# Fitting a helical minibinder to an arginyl tRNA synthetase domain

How do you cover a greasy patch when there are charges all around it? Nonpolar side chains favor burial, while charged ones pay for leaving water unless they find a partner. That is the problem posed by our target, an arginyl tRNA synthetase N-terminal domain-containing protein from Flavobacteriaceae. Every structure here is a model, and every verdict on binding comes from calculation rather than experiment.

The target sequence, possibly one domain of the protein: MRNLQEILKQHTQKAVEQLFSVQLENIELQQTKKEFEGDITIVIFPMLRQIKGNPEQIGQQIGTFLQENVKEVESFNVIKGFLNFSNFGFLLH

The starting 89-residue minibinder: SIDEEFDRLIDMAEALKAVSNRQEETDDIKEQKKLLKEGKKIKKDIKKSIKKLKKQGPDEIDIDMLKALWEQAEFLIEMMEKKLKETEQ

Computed backbone of the complex, before any changes:
């Protein structure tokens, strides 16, 4: 069974390729900060080197793509350059 | 160049995020204070970089992008200050 972090990473690479025609080499994931809603976070600002644009809009587009294509994703939010995902039945350690 | 300065700005934003993450993971008050001091120095350099970019290429740089970067820097320092205050109590 692939873990949720690898699933999100792979689908984010697909999303960025389809949405922006960019192949990201590195996707930074971290545990969602306790001040935010969510289980796992993708960090947006490093993407700006390759995807020029408004980070809120970029985060919303990627989040929507993952919610639509990854069954484990229940919801997402974008705050301060952090793309946070809430996931069905996922336990973070 | 503008591209080089922008890359430096992203590097500094990531460095500040890393300092913030390390500060969140420690309960040692002396380490938290050291990291907060380091974070504030990085935030200061971020401000200088943003001002430089606005001067060099106001038509080539998305201002909303710079604003979002600055807002994250402010948020991260605020979180570090809250964490230190909580640990001192």
């Amino acid at each position: 069974m692939r873990n949720l972090q690898e699933i999100l990473k792979q689908h984010t690479q697909k999303a960025v390729e389809q949405l922006f025609s960019v192949q990201l080499e590195n996707i930074e994931l971290q545990q969602t900060k306790k001040e935010f809603e969510g289980d796992i976070t993708i960090v947006i600002f490093p993407m700006l080197r390759q995807i020029k644009g408004n980070p809120e809009q970029i985060g919303q587009q990627i989040g929507t793509f993952l919610q639509e294509n990854v069954k484990e994703v229940e919801s997402f939010n974008v705050i301060k350059g952090f793309l946070n995902f809430s996931n069905f039945g996922f336990l973070l350690h | 160049s503008i591209d080089e300065e922008f890359d430096r700005l992203i590097d500094m934003a990531e460095a500040l995020k890393a300092v913030s993450n390390r500060q969140e993971e420690t309960d040692d008050i002396k380490e938290q204070k050291k990291l907060l001091k380091e974070g504030k120095k990085i935030k200061k350099d971020i401000k200088k970089s943003i001002k430089k970019l606005k001067k060099q290429g106001p038509d080539e740089i998305d201002i909303d992008m710079l604003k979002a970067l600055w807002e994250q820097a402010e948020f991260l320092i605020e979180m570090m200050e809250k964490k230190l205050k909580e640990t001192e109590q």

The binder lays helices 1 and 3 across the target's nonpolar F45, P46, L48, P55 and F82, which are bordered by its charged E28, K33, E35 and R49. Each trial makes a few swaps in the binder and is compared with the running best.

## The nonpolar patch and its rim

Trial 1, M65->Q/A68->G, is predicted to diminish binding. Glutamine keeps methionine's contact with target L48 and hydrogen-bonds to the backbone of I51, but leaves P55. Glycine all but loses alanine's contact with target F45 and P55. Since glycine also favors helices less, I suspect the missing methyl group.

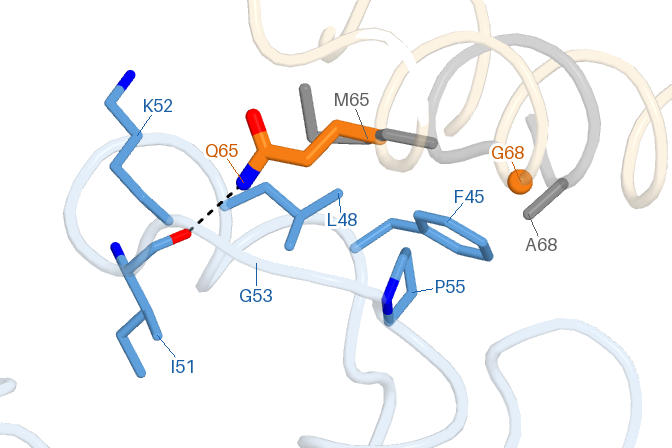
M65->Q/A68->G beside target F45, L48, I51 and P55, with old side chains gray, new ones orange and target residues blue. In every panel, a dashed line is a polar contact in that particular model; the text goes by what most predictions agree on, which may be fewer bonds.

In trial 2, D11->R/D64->V/L76->D, the design underperforms badly in silico. No reliable bound arrangement emerges, so we have no new contacts to read. Binder D11 had a salt bridge to target R49, and arginine would bring like charges together there. That is one plausible cause among three swaps.

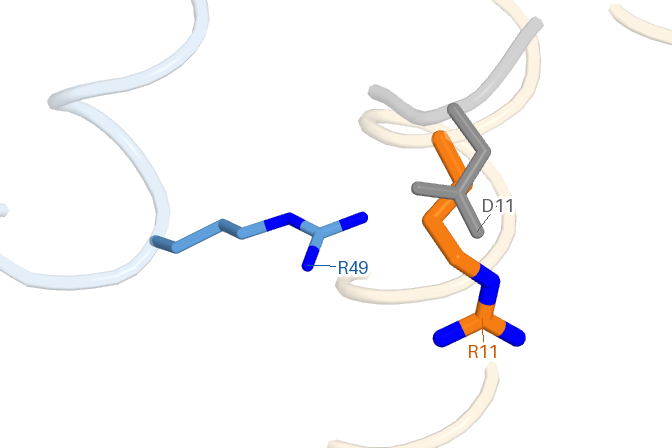
D11->R and target R49.

Trial 3, E14->L/Q72->R/E86->N, gives a far poorer predicted binder. Leucine still rests on target P46, and position 86 stays off the interface. Arginine keeps glutamine's contacts with target F45 and F82 but loses its hydrogen bond to the K80 backbone. An unpaired charge against aromatic rings may be costly. Binder N21 also loses its bonds to target Q30 and K33.

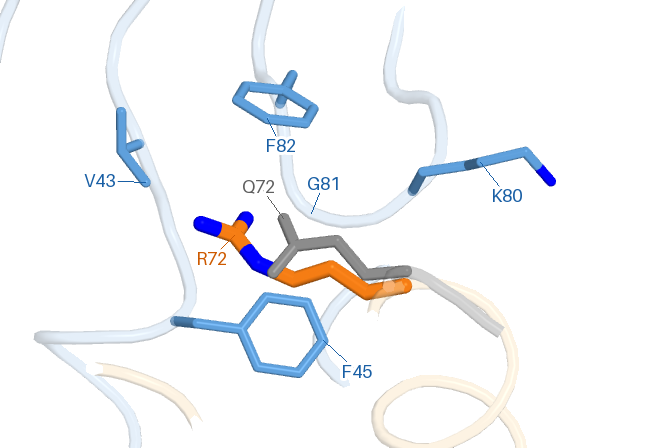
Q72->R near target F45, K80 and F82.

Trial 4, F6->Y/M65->Q/M79->Y, is predicted to be tolerated, with little net change. Y6 only grazes target L48 and gives up K52, while Y79 keeps target K33 and reaches E35. Q65 retains methionine's contacts with target L48 and P55 and adds hydrogen bonds to the I51 and G53 backbone. So glutamine can be accommodated here, which strengthens my suspicion of the glycine in trial 1.

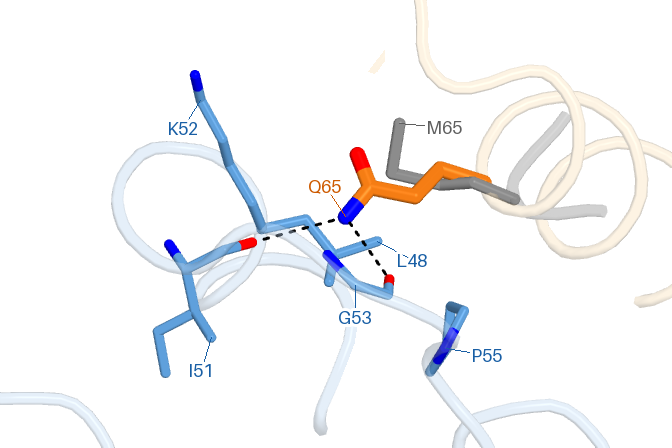
M65->Q among target L48, I51, G53 and P55.

F6->W/E24->Y/M65->G, trial 5, is predicted to destabilize the complex severely. Tryptophan keeps target L48 and K52 and even bonds to the L48 backbone. But Y24 trades a salt bridge with target K33 for simple contact, and G65 leaves L48 and scarcely reaches P55. The larger ring apparently cannot offset those losses.

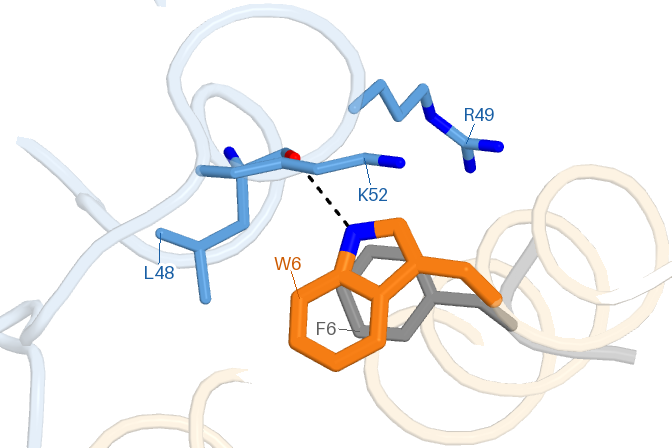
F6->W beside target L48, R49 and K52.

## Helix 1, from target R49 to K33

Trial 6, E14->R/D64->S/M79->Y, is predicted to be very damaging. Binder E14 sat near the like charge of target E28. Arginine turns that into a salt bridge, but now faces target R49, and binder I10 loses target L48. Position 64 remains peripheral, and Y79 makes the same contacts as in trial 4. Position 14 lies between opposite charges, so reversing it may merely move the repulsion.

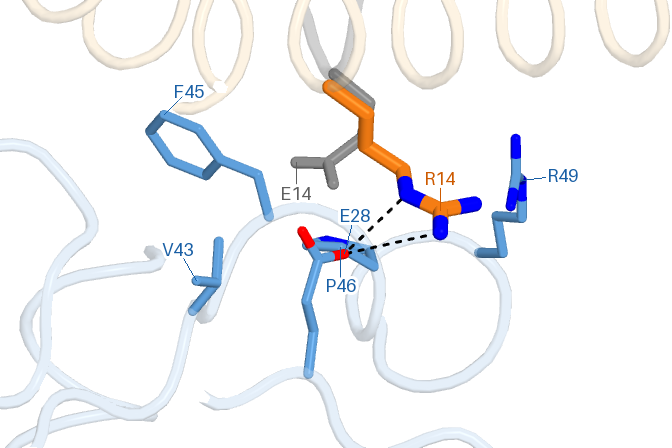
E14->R with target E28, P46 and R49.

Trial 7, D7->E/D11->S, underperforms in silico. The longer E7 turns a marginal contact with target R49 into a salt bridge, and binder E14 gains one too. Serine reduces position 11's bridge to a hydrogen bond. The contacts don't readily explain the decline, though where the acid sits may matter.

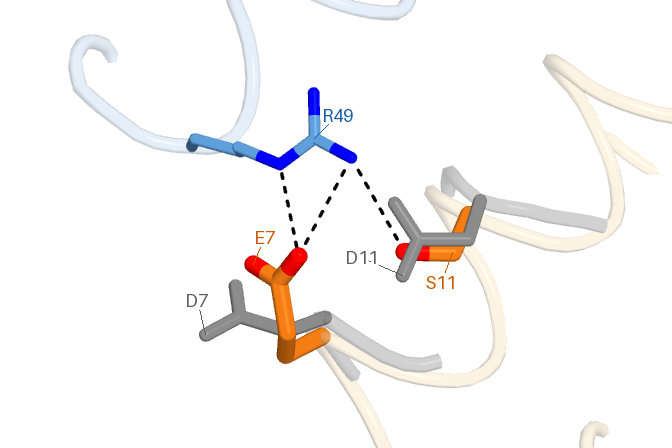
D7->E/D11->S around target R49.

With trial 8, N21->Y/L69->Y/L76->W, predicted binding falls sharply. Y21 keeps the hydrogen bond to target Q30 but loses the one to K33. Y69 adds target L48 to its F45 contact, and W76 presses on K33 and F82, which leucine hardly reached. Meanwhile helix 1 loses contact with target V43 and P46, as though the added bulk were prying it away.

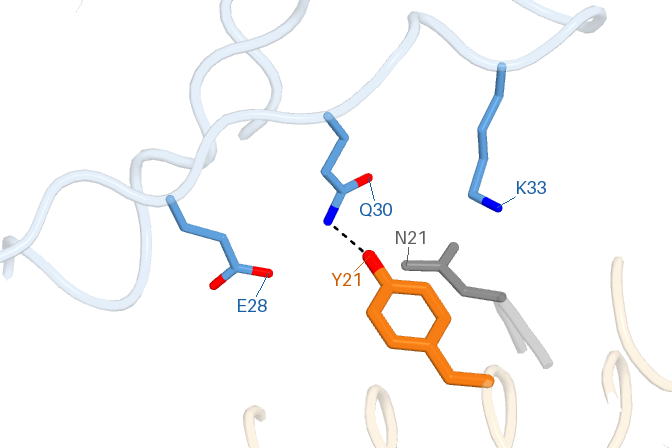
N21->Y near target E28, Q30 and K33.

Trial 9, K17->N/D64->S/E71->D, is predicted to boost binding. Lysine paired with target E28 and lay on V43 and F82. Asparagine keeps F82 and hydrogen-bonds to Q30 and K33, which suits an amide that both donates and accepts. Binder E14 gains a salt bridge to target R49, and binder E24 exchanges its K33 bridge for a bond to the K34 backbone. Positions 64 and 71 only brush the target, so N17 is the likeliest contributor. All three swaps enter the running best.

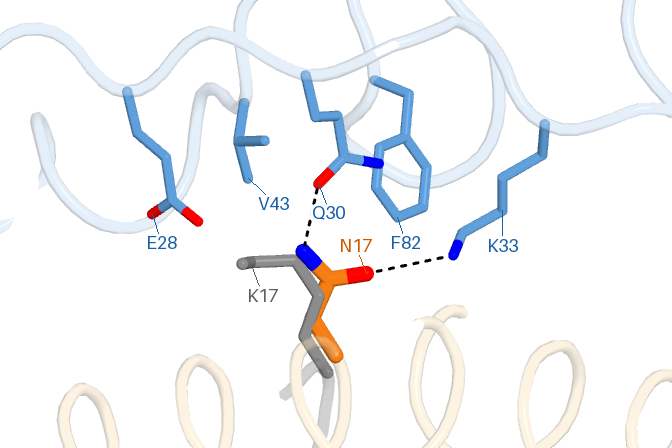
K17->N among target E28, Q30, K33 and F82.

Trial 10, D11->E/E14->K/N17->G, is a much poorer predicted binder. Positions 11 and 14 both lose their salt bridges to target R49, and glycine gives up Q30, K33 and F82. Notice that E11 keeps its charge yet finds no lasting partner, which hints that side-chain length matters too.

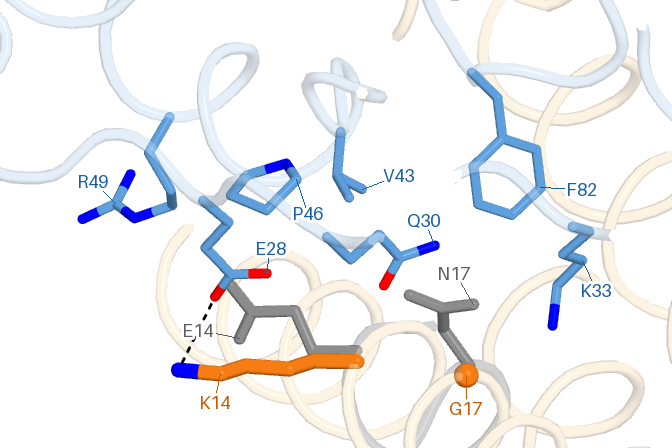
E14->K/N17->G with target E28, Q30, K33, R49 and F82.

## Helix 3 and the aromatic center

M12->I/D71->E/M79->L, trial 11, leaves predicted binding about where it was. Position 12 stays off the interface, and position 71 remains marginal to target K80. Leucine lies against target K33 and E35 just as methionine does, presumably along their carbon stems. Restoring E71 without evident cost suggests that this position mattered little in trial 9. The running best is unchanged.

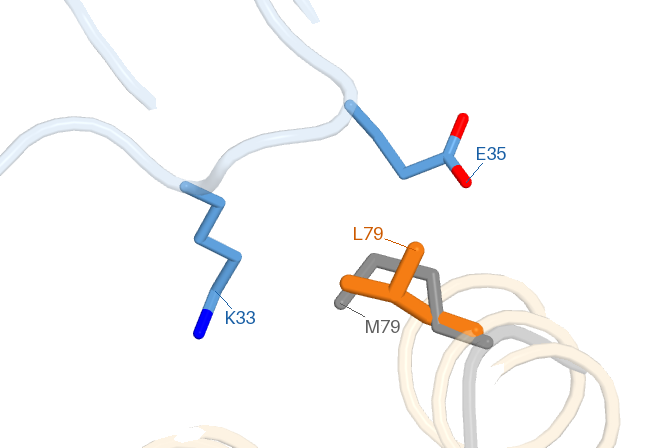
M79->L against target K33 and E35.

Trial 12, D11->Y/N17->S/Q72->D, is predicted to destabilize the complex greatly. Tyrosine loses the salt bridge to target R49, although binder D7 picks one up. Serine seems too short to bond to target Q30 and K33. Aspartate loses target F82 and the K80 backbone bond, and puts a charge against F45. Any of these could contribute.

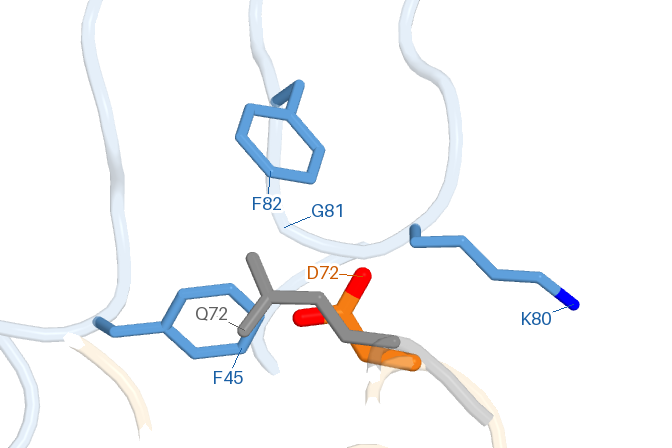
Q72->D near target F45, K80 and F82.

Trial 13, I10->E/E14->Y/L76->E, is predicted to be damaging. E10 forms a salt bridge with target R49 and E76 with K33, but they surrender nonpolar contact with L48 and F82, respectively. Y14 spreads over target E28, F45 and P46, while positions 11 and 14 lose their R49 bridges. The new ion pairs apparently fail to repay what they displace.

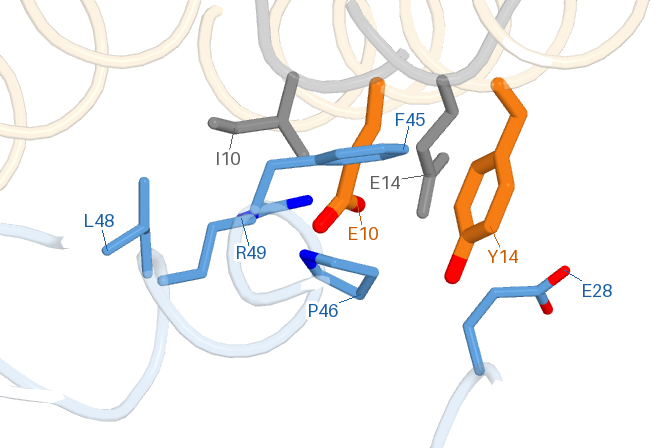
I10->E/E14->Y with target E28, F45, P46, L48 and R49.

Trial 14, L76->A/M79->Y, also underperforms in silico. In the running best, leucine rests on target K33 and F82; alanine reaches neither. Tyrosine keeps methionine's contacts with target K33 and E35, and binder N17 loses its K33 bond. Since Y79 appeared in a tolerated design, the space left at 76 is the likelier cause.

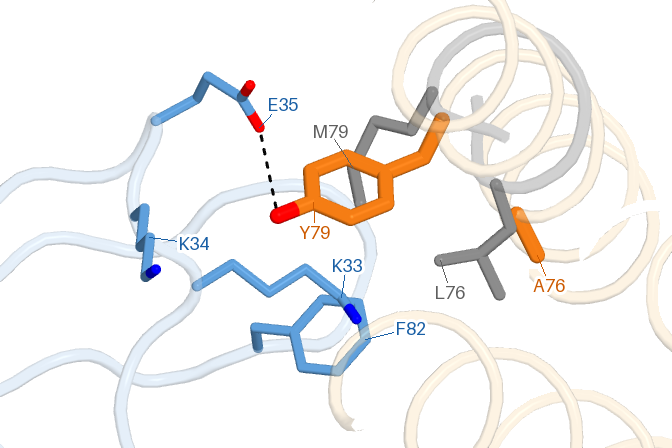
L76->A/M79->Y beside target K33, E35 and F82.

Trial 15, M65->Q/Q72->I, is predicted to stabilize the complex. Q65 keeps target L48, adds K52 and hydrogen-bonds to the I51 and G53 backbone. Isoleucine gives up target K80 and F82 but sets a purely nonpolar side chain on F45, which binder A13 now touches too. Binder D7 also pairs with target R49. Q65 brought no net gain in its earlier combinations, so I72 or the pairing may be responsible. Both swaps join the running best.

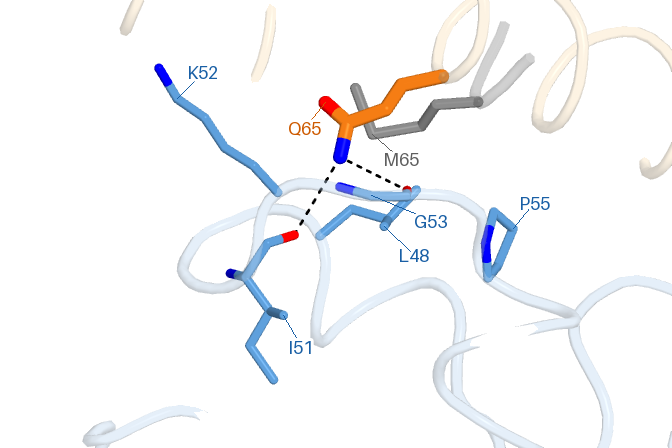
M65->Q beside target L48, I51, K52 and G53.

## The charged edges near target E35 and E28

Trial 16, E24->N/K82->H, makes little difference to predicted binding. Asparagine keeps glutamate's contacts with target K33 and K34, including the backbone bond, and adds hydrogen bonds to K34 and E35. Binder position 82 goes from skimming target E35 to no lasting contact. Exposed hydrogen bonds compete with water, which may explain the flat result. Neither swap is kept.

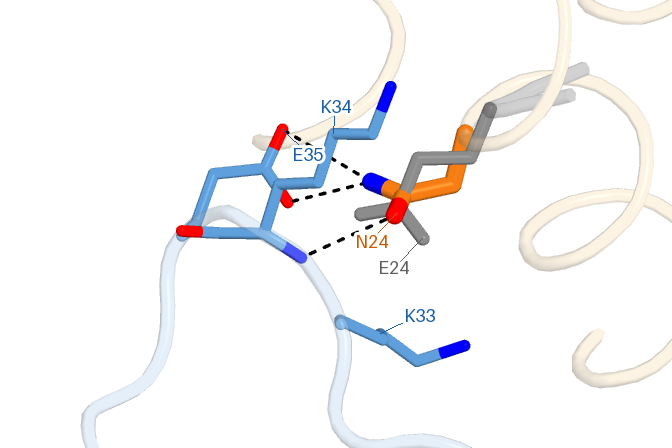
E24->N beside target K33, K34 and E35.

Trial 17, I10->E/A13->R/K82->R, is predicted to diminish binding. R13 keeps target F45 and forms a salt bridge with E28, and R82 forms one with target E35. But E10 replaces a nonpolar contact on target P46 with an acid near E28, and binder D11 loses its R49 bridge. As in trial 13, new ion pairs do not seem to cover the losses.

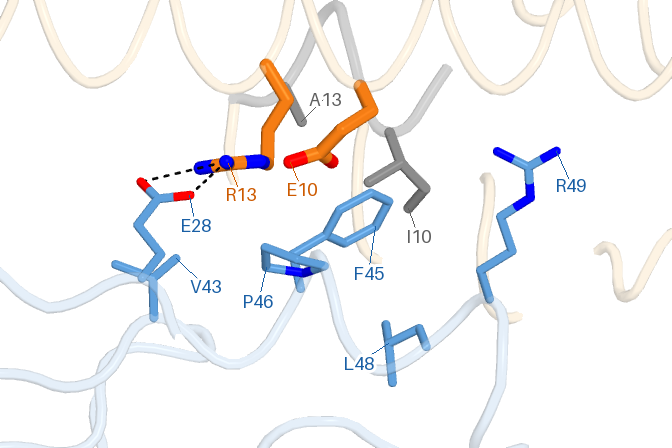
I10->E/A13->R near target E28, F45, P46 and R49.

## The whole interface

The best design overall comes from trial 15 and carries K17->N/D64->S/M65->Q/E71->D/Q72->I. It is a far better predicted binder than the start, with a confidently modelled interface.

Its sequence: SIDEEFDRLIDMAEALNAVSNRQEETDDIKEQKKLLKEGKKIKKDIKKSIKKLKKQGPDEIDISQLKALWDIAEFLIEMMEKKLKETEQ

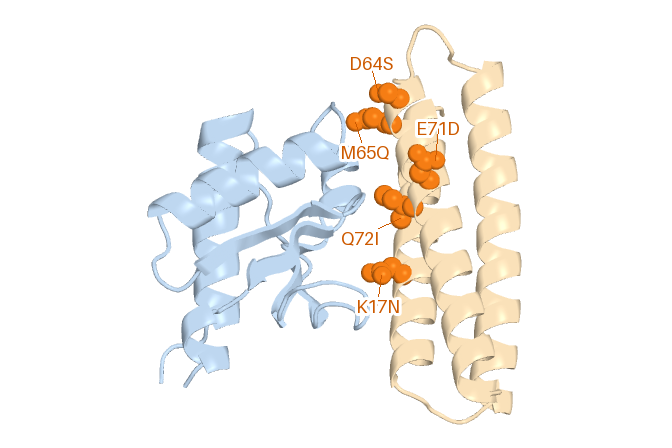
The final complex, with the target pale blue, the binder pale orange and side chains that differ from the start as orange spheres.

So what does this target want? Because swaps came in groups, each preference is an inference. The predictions favor a nonpolar center: binder F6, I10, A13, A68, L69, I72 and L76 covering target F45, P46, L48, P55 and F82. Further along helix 3, binder F75 meets target F36, and binder position 79 accepts methionine or leucine against target K33 and E35.

Around that center, they favor acids at binder positions 7, 11 and 14 facing target R49, with aspartate at 11. Short amides at 17 and 21 suit target Q30 and K33, and glutamate or asparagine at 24 can reach the K34 backbone. Glutamine at 65 can lie on target L48 while bonding to the neighboring backbone.

The predictions disfavor positive charge facing target R49, charged side chains at binder positions 10, 72 and 76, glycine at 17, 65 or 68, and several bulky rings added at once. Above all, they warn against giving up nonpolar contact just to gain a salt bridge.